User: The surface to cover on the target is a strand with the loops beside it: a stretch rich in alanine and proline leads into a run with a tyrosine, a lysine and two acidic residues. The target is the copper resistance protein CopC from the Rhizobium/Agrobacterium group, possibly one domain of it, and the binder is a nanobody.
Target sequence: MRRLPTTLWAMALGFVIVNAVSAWGDGFENVILSSTKDAKESEATFTTDTPKIFVQAHMTDAVKSGSTVVVSWIAVDTGGAAPPNYKIDEVSLHVILANVIDSALSKPNNGWPVGDYNVVFSVDGAVRETIDFKVK
Starting binder sequence: QVQLQESGGGLVQPGGSLRLSCAASGSISGDYFLGWYRQPPGKQREWVATIDSDGTLKYADSVKGRFAISRDNAKNTVYLQMNDLKPEDTAVYYCNAHLSGRDSWGQGTQVTVSS

Structure prediction before any mutation:
């Protein structure tokens, strides 16, 4: 029994395959974003009074020992509460033996601005994974 | 933690100009995001202008072409030149220095644009 894989026609779309190559090499799996530390399921929407938002990801061997991994928290569009694509905070890890990276962001004193946000994982300055969330 | 102090606010007629200054008590490195925010009467604080750490300038749409942000590293000072002022620019203006999740805010300076 042979299933003709759709991947064969995708390989014929050479520039589309460039996008698929980035998915193969992102280096991050089991990415969980949550209002609860060590949650098992990811959330994509939070409230303005959410005390803290946590992110955790497992690094694959596509993230090489000796790399620097950066997790960046970005306010993408908050309707003028912050600049567009504003870097709120970030954390860096110099990878030797770790296979988990985590970060958390606490509620601002006046609550989270309503809007669109993301968390960006970079390896040696190259973006590998982006997780979107909203505050309502 | 750097301390910030704004000056240069005041009462001005529509179409007028003001220059705000923000003096820092300590060295502001190139890693800071430096900015101006404002709080109009009865409204939430809103972003006005930013110098990011690589020197890129960004402006809110409502002030583009009228306001200019700059800094003088020798004086540890950030400026906001405000031209063609309008009544809707009336607000308390705050200076901000942001570094890796830490914010420093000034006390604010009142700008009132009134005929």
């Amino acid at each position: 029994m042979r299933r003709l894989p759709t991947t064969l026609w995708a390989m014929a779309l050479g520039f589309v395959i460039v996008n698929a190559v980035s998915a193969w090499g992102d280096g991050f799996e089991n990415v969980i974003l949550s209002s609860t530390k060590d949650a098992k399921e990811s959330e994509a929407t939070f409230t303005t009074d959410t005390p803290k938002i946590f992110v955790q990801a497992h690094m694959t061997d596509a993230v090489k020992s000796g790399s620097t991994v950066v997790v960046s928290w970005i306010a993408v569009d908050t309707g003028g509460a912050a600049p567009p694509n504003y870097k709120i905070d970030e954390v860096s890890l110099h990878v030797i033996l770790a296979n988990v990276i985590d970060s958390a962001l606490s509620k601002p004193n006046n609550g989270w601005p309503v809007g669109d946000y993301n968390v960006v994982f970079s390896v040696d300055g190259a973006v590998r994974e982006t997780i979107d969330f909203k505050v309502k | 933690q750097v301390q910030l102090q704004e000056s240069g606010g005041g009462l001005v007629q529509p179409g007028g100009s003001l220059r705000l200054s923000c003096a820092a008590s300590g060295s502001i490195s190139g890693d800071y995001f430096l900015g101006w925010y404002r709080q109009p009467p009865g409204k939430q604080r809103e972003w006005v202008a930013t110098i990011d750490s690589d020197g890129t300038l960004k402006y809110a749409d409502s002030v583009k072409g009228r306001f200019a942000i700059s800094r003088d590293n020798a004086k540890n000072t950030v400026y906001l030149q405000m031209n063609d002022l309008k009544p809707e620019d009336t607000a308390v203006y705050y200076c901000n220095a942001h570094l890796s999740g830490r914010d420093s805010w000034g006390q604010g300076t009142q700008v009132t644009v009134s005929s």
What does that patch offer, and how far can we trust what we say about it?

Model: The target's strand residues are N85, Y86, K87, I88, D89 and E90, flanked by loop residues G80 to P84 and by N110. So there are nonpolar prolines, an aromatic ring, one positive charge and two negative ones. Poses and binding effects alike are predictions computed from modelled structures, not measurements. The starting binder has no pose the model is sure of, so its contacts can't be listed.

User: Take the mutant with T50->L in the binder's CDR2 and S100->I in its CDR3. Both swap a small polar side chain for a larger greasy one. How does it do?

Model: The T50->L, S100->I pair is predicted to be harmful, and the parent sequence stays as it was. Neither residue can be placed reliably against the target before or after, so the contacts don't explain the result, and the pair can't be split into separate effects.

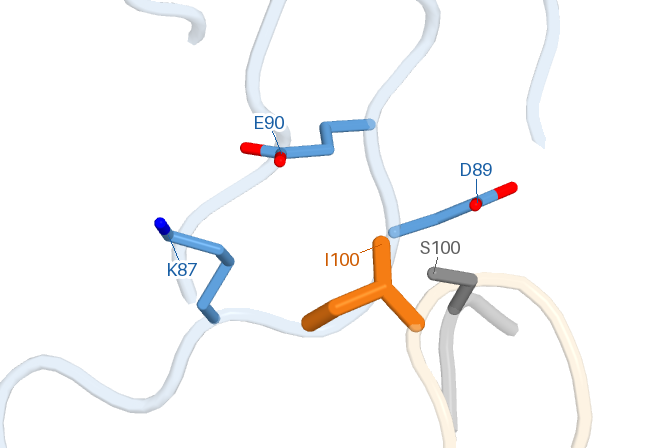
Close-up of S100->I, with the old side chain in gray, the new one in orange and target residues K87, D89 and E90 in blue. Dashes in these pictures mark polar contacts in a single prediction; some don't hold up in repeat predictions, and the text doesn't count them.

User: On that same parent, what about N96->M with S100->P, both in CDR3? One trades a polar side chain for a greasy one, the other brings in a rigid proline.

Model: This mutant scores below the parent sequence, which is kept. Again there is no dependable placement for either position, old or new. Proline restricts a loop's backbone, which may matter here, but with two substitutions at once that remains a guess.

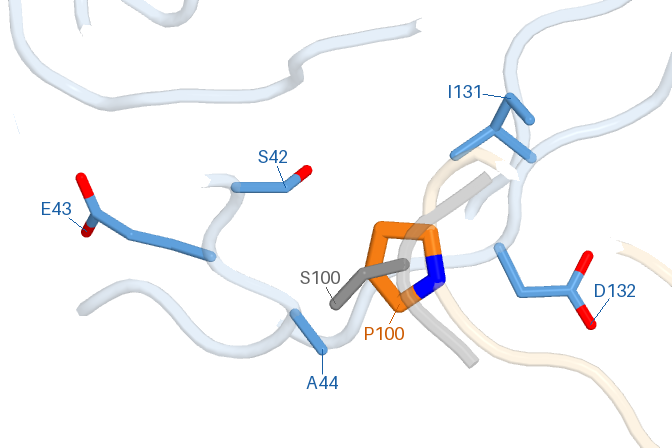
Close-up of S100->P, the old binder laid onto the new pose, with target residues S42, E43, A44, I131 and D132.

User: Now a single substitution in CDR3, G101->Y, which puts a large aromatic side chain where there was none.

Model: On this parent, predicted binding is weaker with G101->Y, so glycine stays. The model gives no reliable contacts for either residue, and the reason can't be read from the structure.

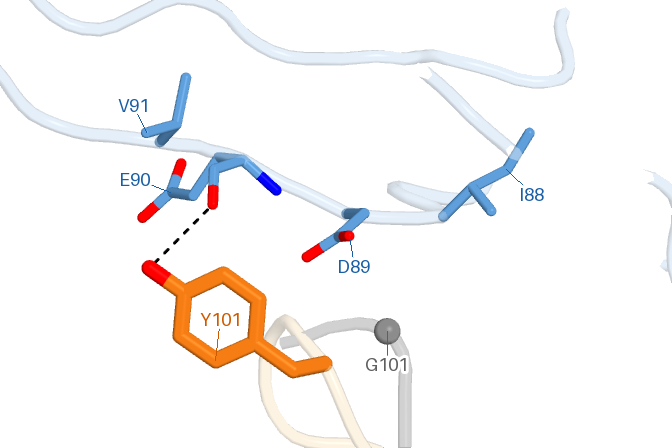
Close-up of G101->Y, with target residues I88, D89, E90 and V91.

User: And K58->M in CDR2, a positive charge replaced by a flexible nonpolar chain?

Model: K58->M is predicted to be advantageous, and it is carried forward into the parent sequence. The lysine had no trustworthy contacts; the methionine just grazes the target's P83. A nonpolar side chain plausibly suits a proline better than a charged one does, though so light a touch is thin evidence.

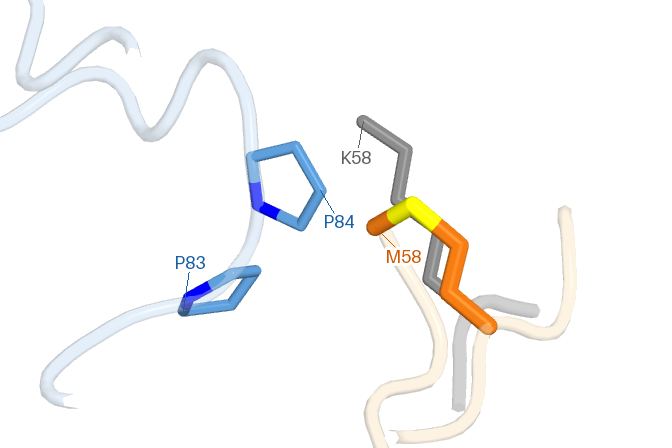
Close-up of K58->M, with target residues P83 and P84.

User: With M58 in place, consider F33->Y in CDR1 together with G101->Y in CDR3. What does the pair do?

Model: Predicted binding is stronger, and both substitutions join the parent sequence. F33 lay against the target's Y86; Y33 contacts Y86 and K87, and its side chain also hydrogen-bonds to K87's backbone. At 101, glycine used its own backbone to bond with I88 and D89, whereas the tyrosine rests against I88, D89 and L105 and its side chain bonds to the backbone of S106. The gain may come from tyrosine combining an aromatic ring with a polar hydroxyl, but the two effects can't be separated.

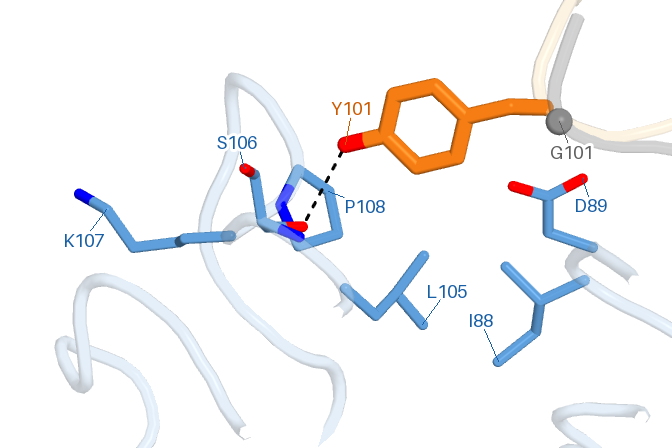
Close-up of G101->Y, with target residues I88, D89, L105, S106, K107 and P108.

User: Suppose Y33 goes back to F while M58 becomes S, a small polar residue.

Model: Y33->F with M58->S is predicted to be strongly damaging, so the parent sequence keeps Y33 and M58. Those two had contacted Y86 and K87, and lightly P83 and P84; in the mutant neither position has a placement the model stands behind. The pair gives up a hydroxyl and a nonpolar side chain together, and which loss matters more is unknown.

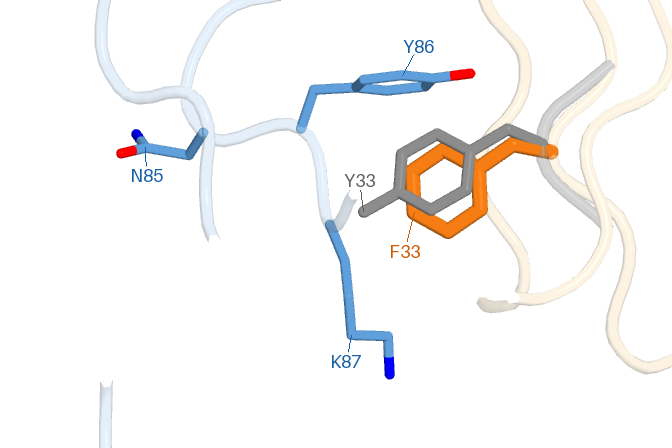
Close-up of Y33->F, the mutant laid onto the parent's pose, with target residues N85, Y86 and K87.

User: L99->V in CDR3 only trims a nonpolar side chain. Does L99 even reach the target?

Model: L99->V scores far above the parent sequence and is carried forward, although neither L99 nor V99 holds a steady contact with the target. The change shows up next door: Y101 leaves L105 and the backbone of S106, and now lies against K87 and hydrogen-bonds to E90. The binder's D31 also ends up near E90, an unfavorable pairing of like charges. Perhaps the smaller side chain lets the loop settle differently, but the contacts don't prove it.

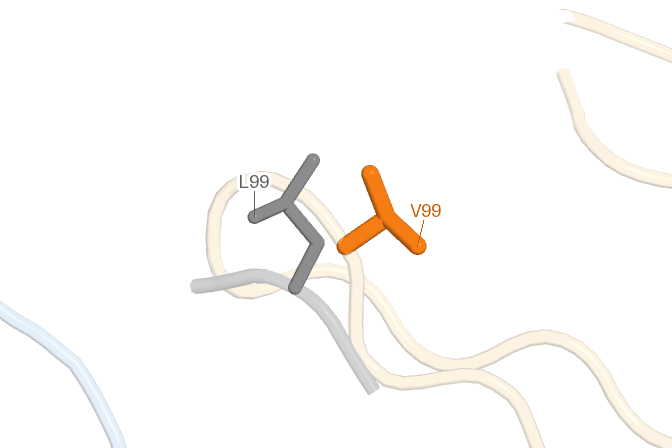
Close-up of L99->V, where no target residue is close enough to be drawn.

User: In this new parent, what does M58->Y do? It offers a bigger, aromatic side chain to the prolines.

Model: M58->Y is predicted to be harmful, and methionine remains. M58 sits against the target's P83, while Y58 keeps no steady contact at all. The likely cost is that lost nonpolar contact; an aromatic ring doesn't replace it here.

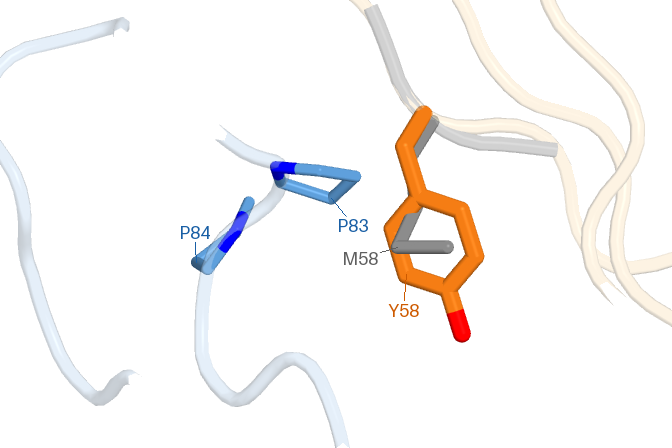
Close-up of M58->Y, with target residues P83 and P84.

User: Then Y101->L, which keeps a nonpolar side chain but drops the ring and the hydroxyl?

Model: The mutant scores below the parent sequence, so Y101 stays. Tyrosine touches K87, D89 and E90 and hydrogen-bonds to E90; leucine keeps only D89. Leucine's side chain can't hydrogen-bond, which fits the drop. D31 also moves away from E90, yet easing that repulsion doesn't rescue the mutant.

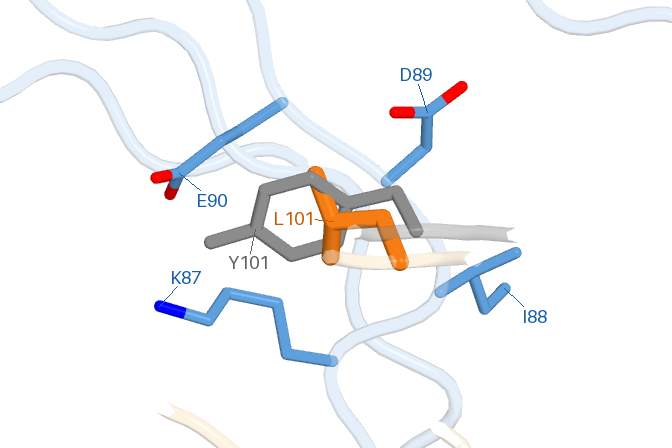
Close-up of Y101->L, with target residues K87, I88, D89 and E90.

User: What of D103->G, near the end of CDR3? It removes a charged side chain altogether.

Model: D103->G is predicted to be severely damaging, and the aspartate is kept. D103 only brushes the target's Y86, and G103 has no reliable placement. So slight a contact hardly accounts for so large a loss. Glycine's flexibility may unsettle the loop, but that is conjecture.

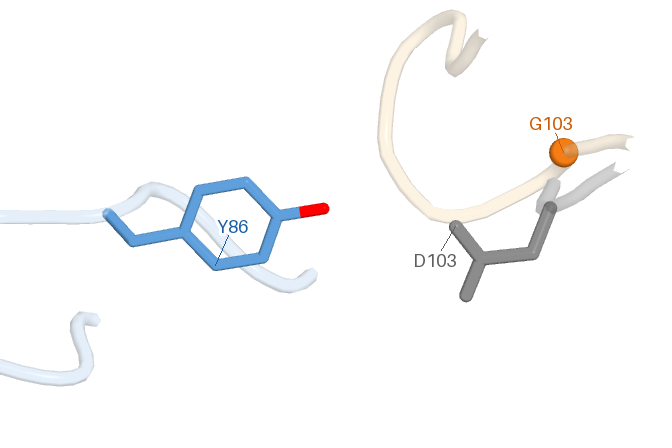
Close-up of D103->G, the mutant laid onto the parent's pose, with target residue Y86.

User: Back at 101, Y101->H keeps a ring but makes it smaller and more polar.

Model: Y101->H is predicted to be tolerated: it scores about level with the parent sequence, which is left unchanged. H101 gives up K87 and the hydrogen bond to E90, but it gains one to D89 and still rests against D89 and E90. A polar ring that can hydrogen-bond seems able to serve beside these acidic residues.

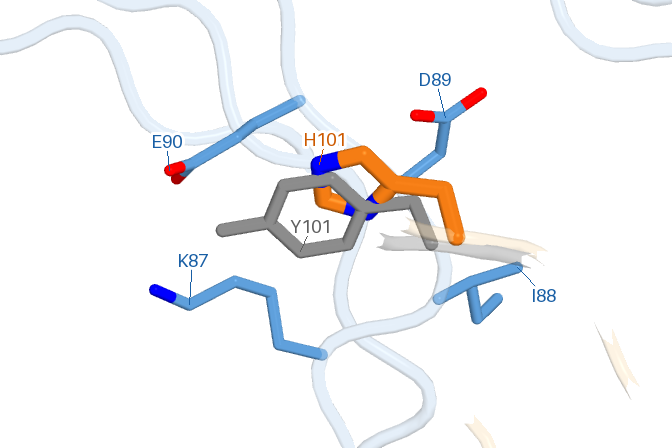
Close-up of Y101->H, with target residues K87, I88, D89 and E90.

User: D31 in CDR1 sits near E90 with the same charge. D31->E keeps that charge on a longer side chain. What happens?

Model: Predicted binding is far weaker, so D31 remains. E31 has no steady contact with the target, and the interface rearranges: the binder's H98 hydrogen-bonds to K87's backbone and touches I88, while Y101 loses K87 and E90, including its hydrogen bond. Those losses at Y101 may outweigh the gains at H98, though why one longer side chain shifts so much isn't clear.

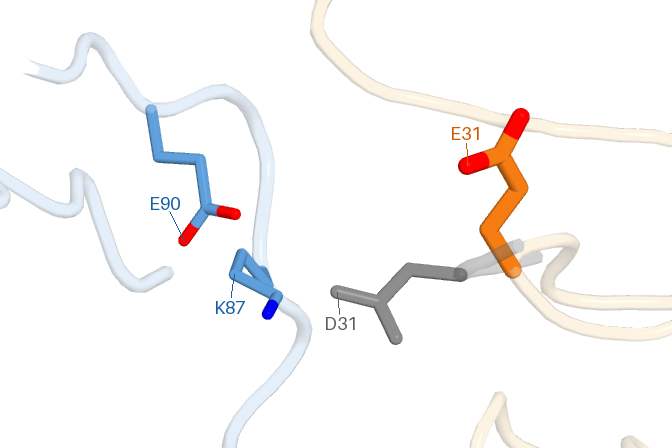
Close-up of D31->E, with target residues K87 and E90.

User: And Y33->E, a negative charge in place of the ring facing Y86?

Model: Y33->E is predicted to be very harmful, and Y33 is retained. Tyrosine lies on Y86 and bonds to K87's backbone; the glutamate can't be placed with confidence. It lacks the aromatic ring that could rest on Y86, and K87's positive charge nearby evidently doesn't compensate.

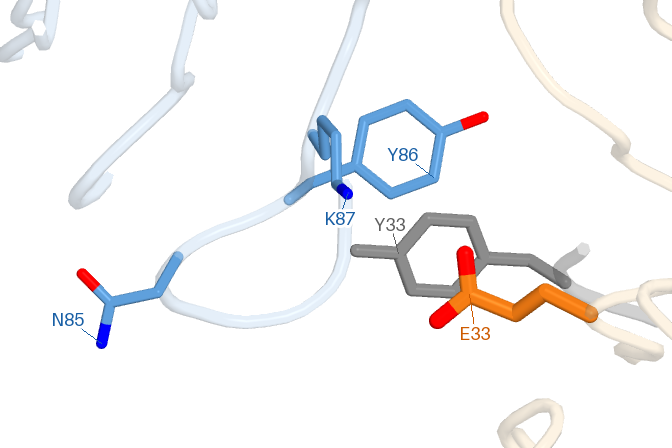
Close-up of Y33->E, with target residues N85, Y86 and K87.

User: Does Y101->T work, given that threonine is small but keeps a hydroxyl?

Model: It scores below the parent sequence, and tyrosine stays. T101 touches only D89, losing K87, E90 and the hydrogen bond to E90. Threonine is probably too small to cover what tyrosine covers, hydroxyl or not.

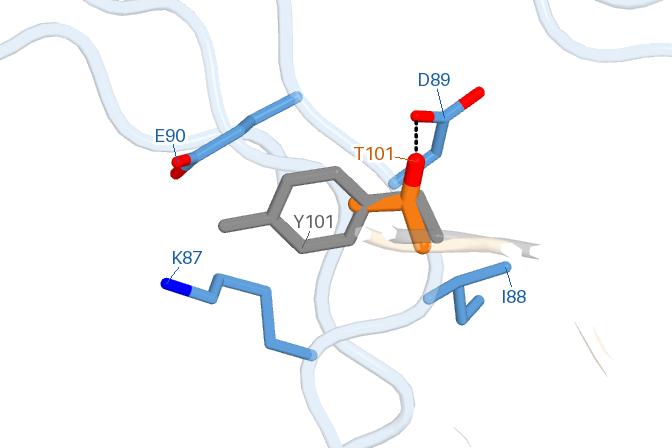
Close-up of Y101->T, with target residues K87, I88, D89 and E90.

User: Next, D31->Q with Y101->I: one removes the charge near E90, the other puts a branched nonpolar side chain at 101.

Model: The pair is predicted to be damaging, and the parent sequence is unchanged. Q31 makes no steady contact, and I101 keeps D89 but not K87 or E90. H98 gains a hydrogen bond to K87's backbone, which isn't enough. Isoleucine can't replace tyrosine's hydrogen bond, but the share owed to each substitution is unresolved.

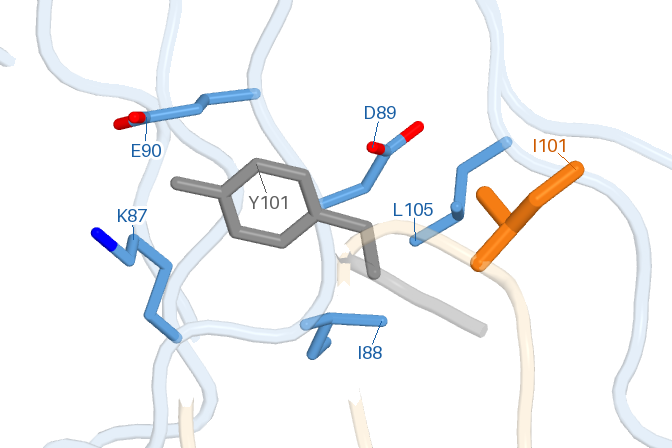
Close-up of Y101->I, with target residues K87, I88, D89, E90 and L105.

User: What about Y33->H with T50->V, a smaller ring in CDR1 and a nonpolar stand-in for threonine in CDR2?

Model: This mutant scores far below the parent sequence, which stands. H33 still lies on Y86 but loses the bond to K87's backbone, and V50 touches P83 just as T50 does. Elsewhere W47 reaches G80, S100 bonds to D89 and Y101 touches L105, while H98 loses its bond to Y86 and Y101 loses K87. The lost hydrogen bonds may contribute, but the pair can't be untangled.

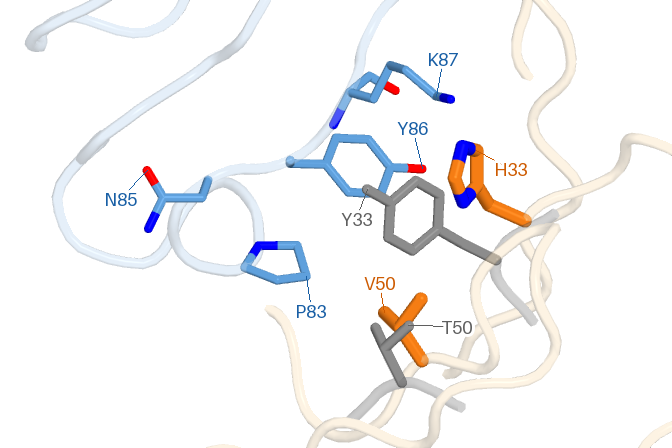
Close-up of Y33->H and T50->V, with target residues P83, N85, Y86 and K87.

User: Which sequence comes out best overall?

Model: The best is the parent that L99->V produced, carrying K58->M, F33->Y, G101->Y and L99->V. It is predicted to be far better than the start, with moderate confidence in its interface.
Best binder sequence: QVQLQESGGGLVQPGGSLRLSCAASGSISGDYYLGWYRQPPGKQREWVATIDSDGTLMYADSVKGRFAISRDNAKNTVYLQMNDLKPEDTAVYYCNAHVSYRDSWGQGTQVTVSS

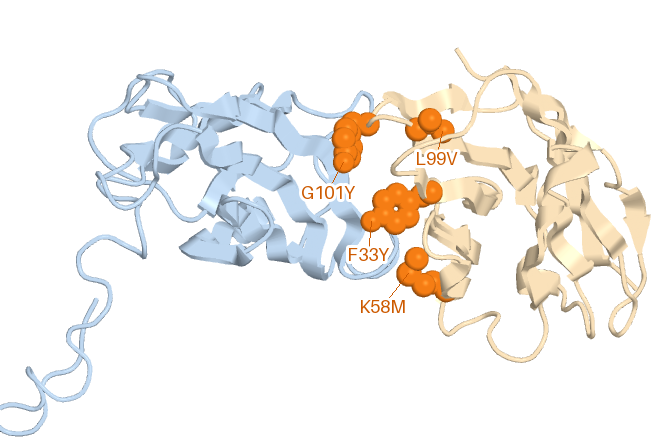
The whole final complex, target in pale blue and binder in pale orange, with the side chains that differ from the start as orange spheres.

User: So what does this target want from a binder?

Model: The predictions favor a tyrosine at 33, resting on Y86 and bonding to K87's backbone. Glutamate there is strongly disfavored; phenylalanine and histidine appear only in losing pairs, so their own effects stay open. At 58, facing P83, they favor methionine over lysine or tyrosine.

At 101, beside K87, D89 and E90, they favor a polar ring: tyrosine and histidine come out about even, while leucine and threonine fall short, as does isoleucine paired with D31->Q. That preference depends on context, since G101->Y looks harmful in the starting binder and helpful only alongside F33->Y, once M58 is present.

H98, on Y86 and I88, and W47, against G80 and the prolines, also carry the modelled interface, but neither is varied. T50 touches P83 and changes only within losing pairs, so keeping it is the cautious choice.

Some positions matter without much contact. The predictions favor valine over leucine at 99, aspartate over glycine at 103, and aspartate over glutamate at 31 despite E90's like charge. What to avoid, then, is a negative charge at 33, a side chain at 101 that is small or purely nonpolar, and the assumption that a residue barely touching the target is free to change.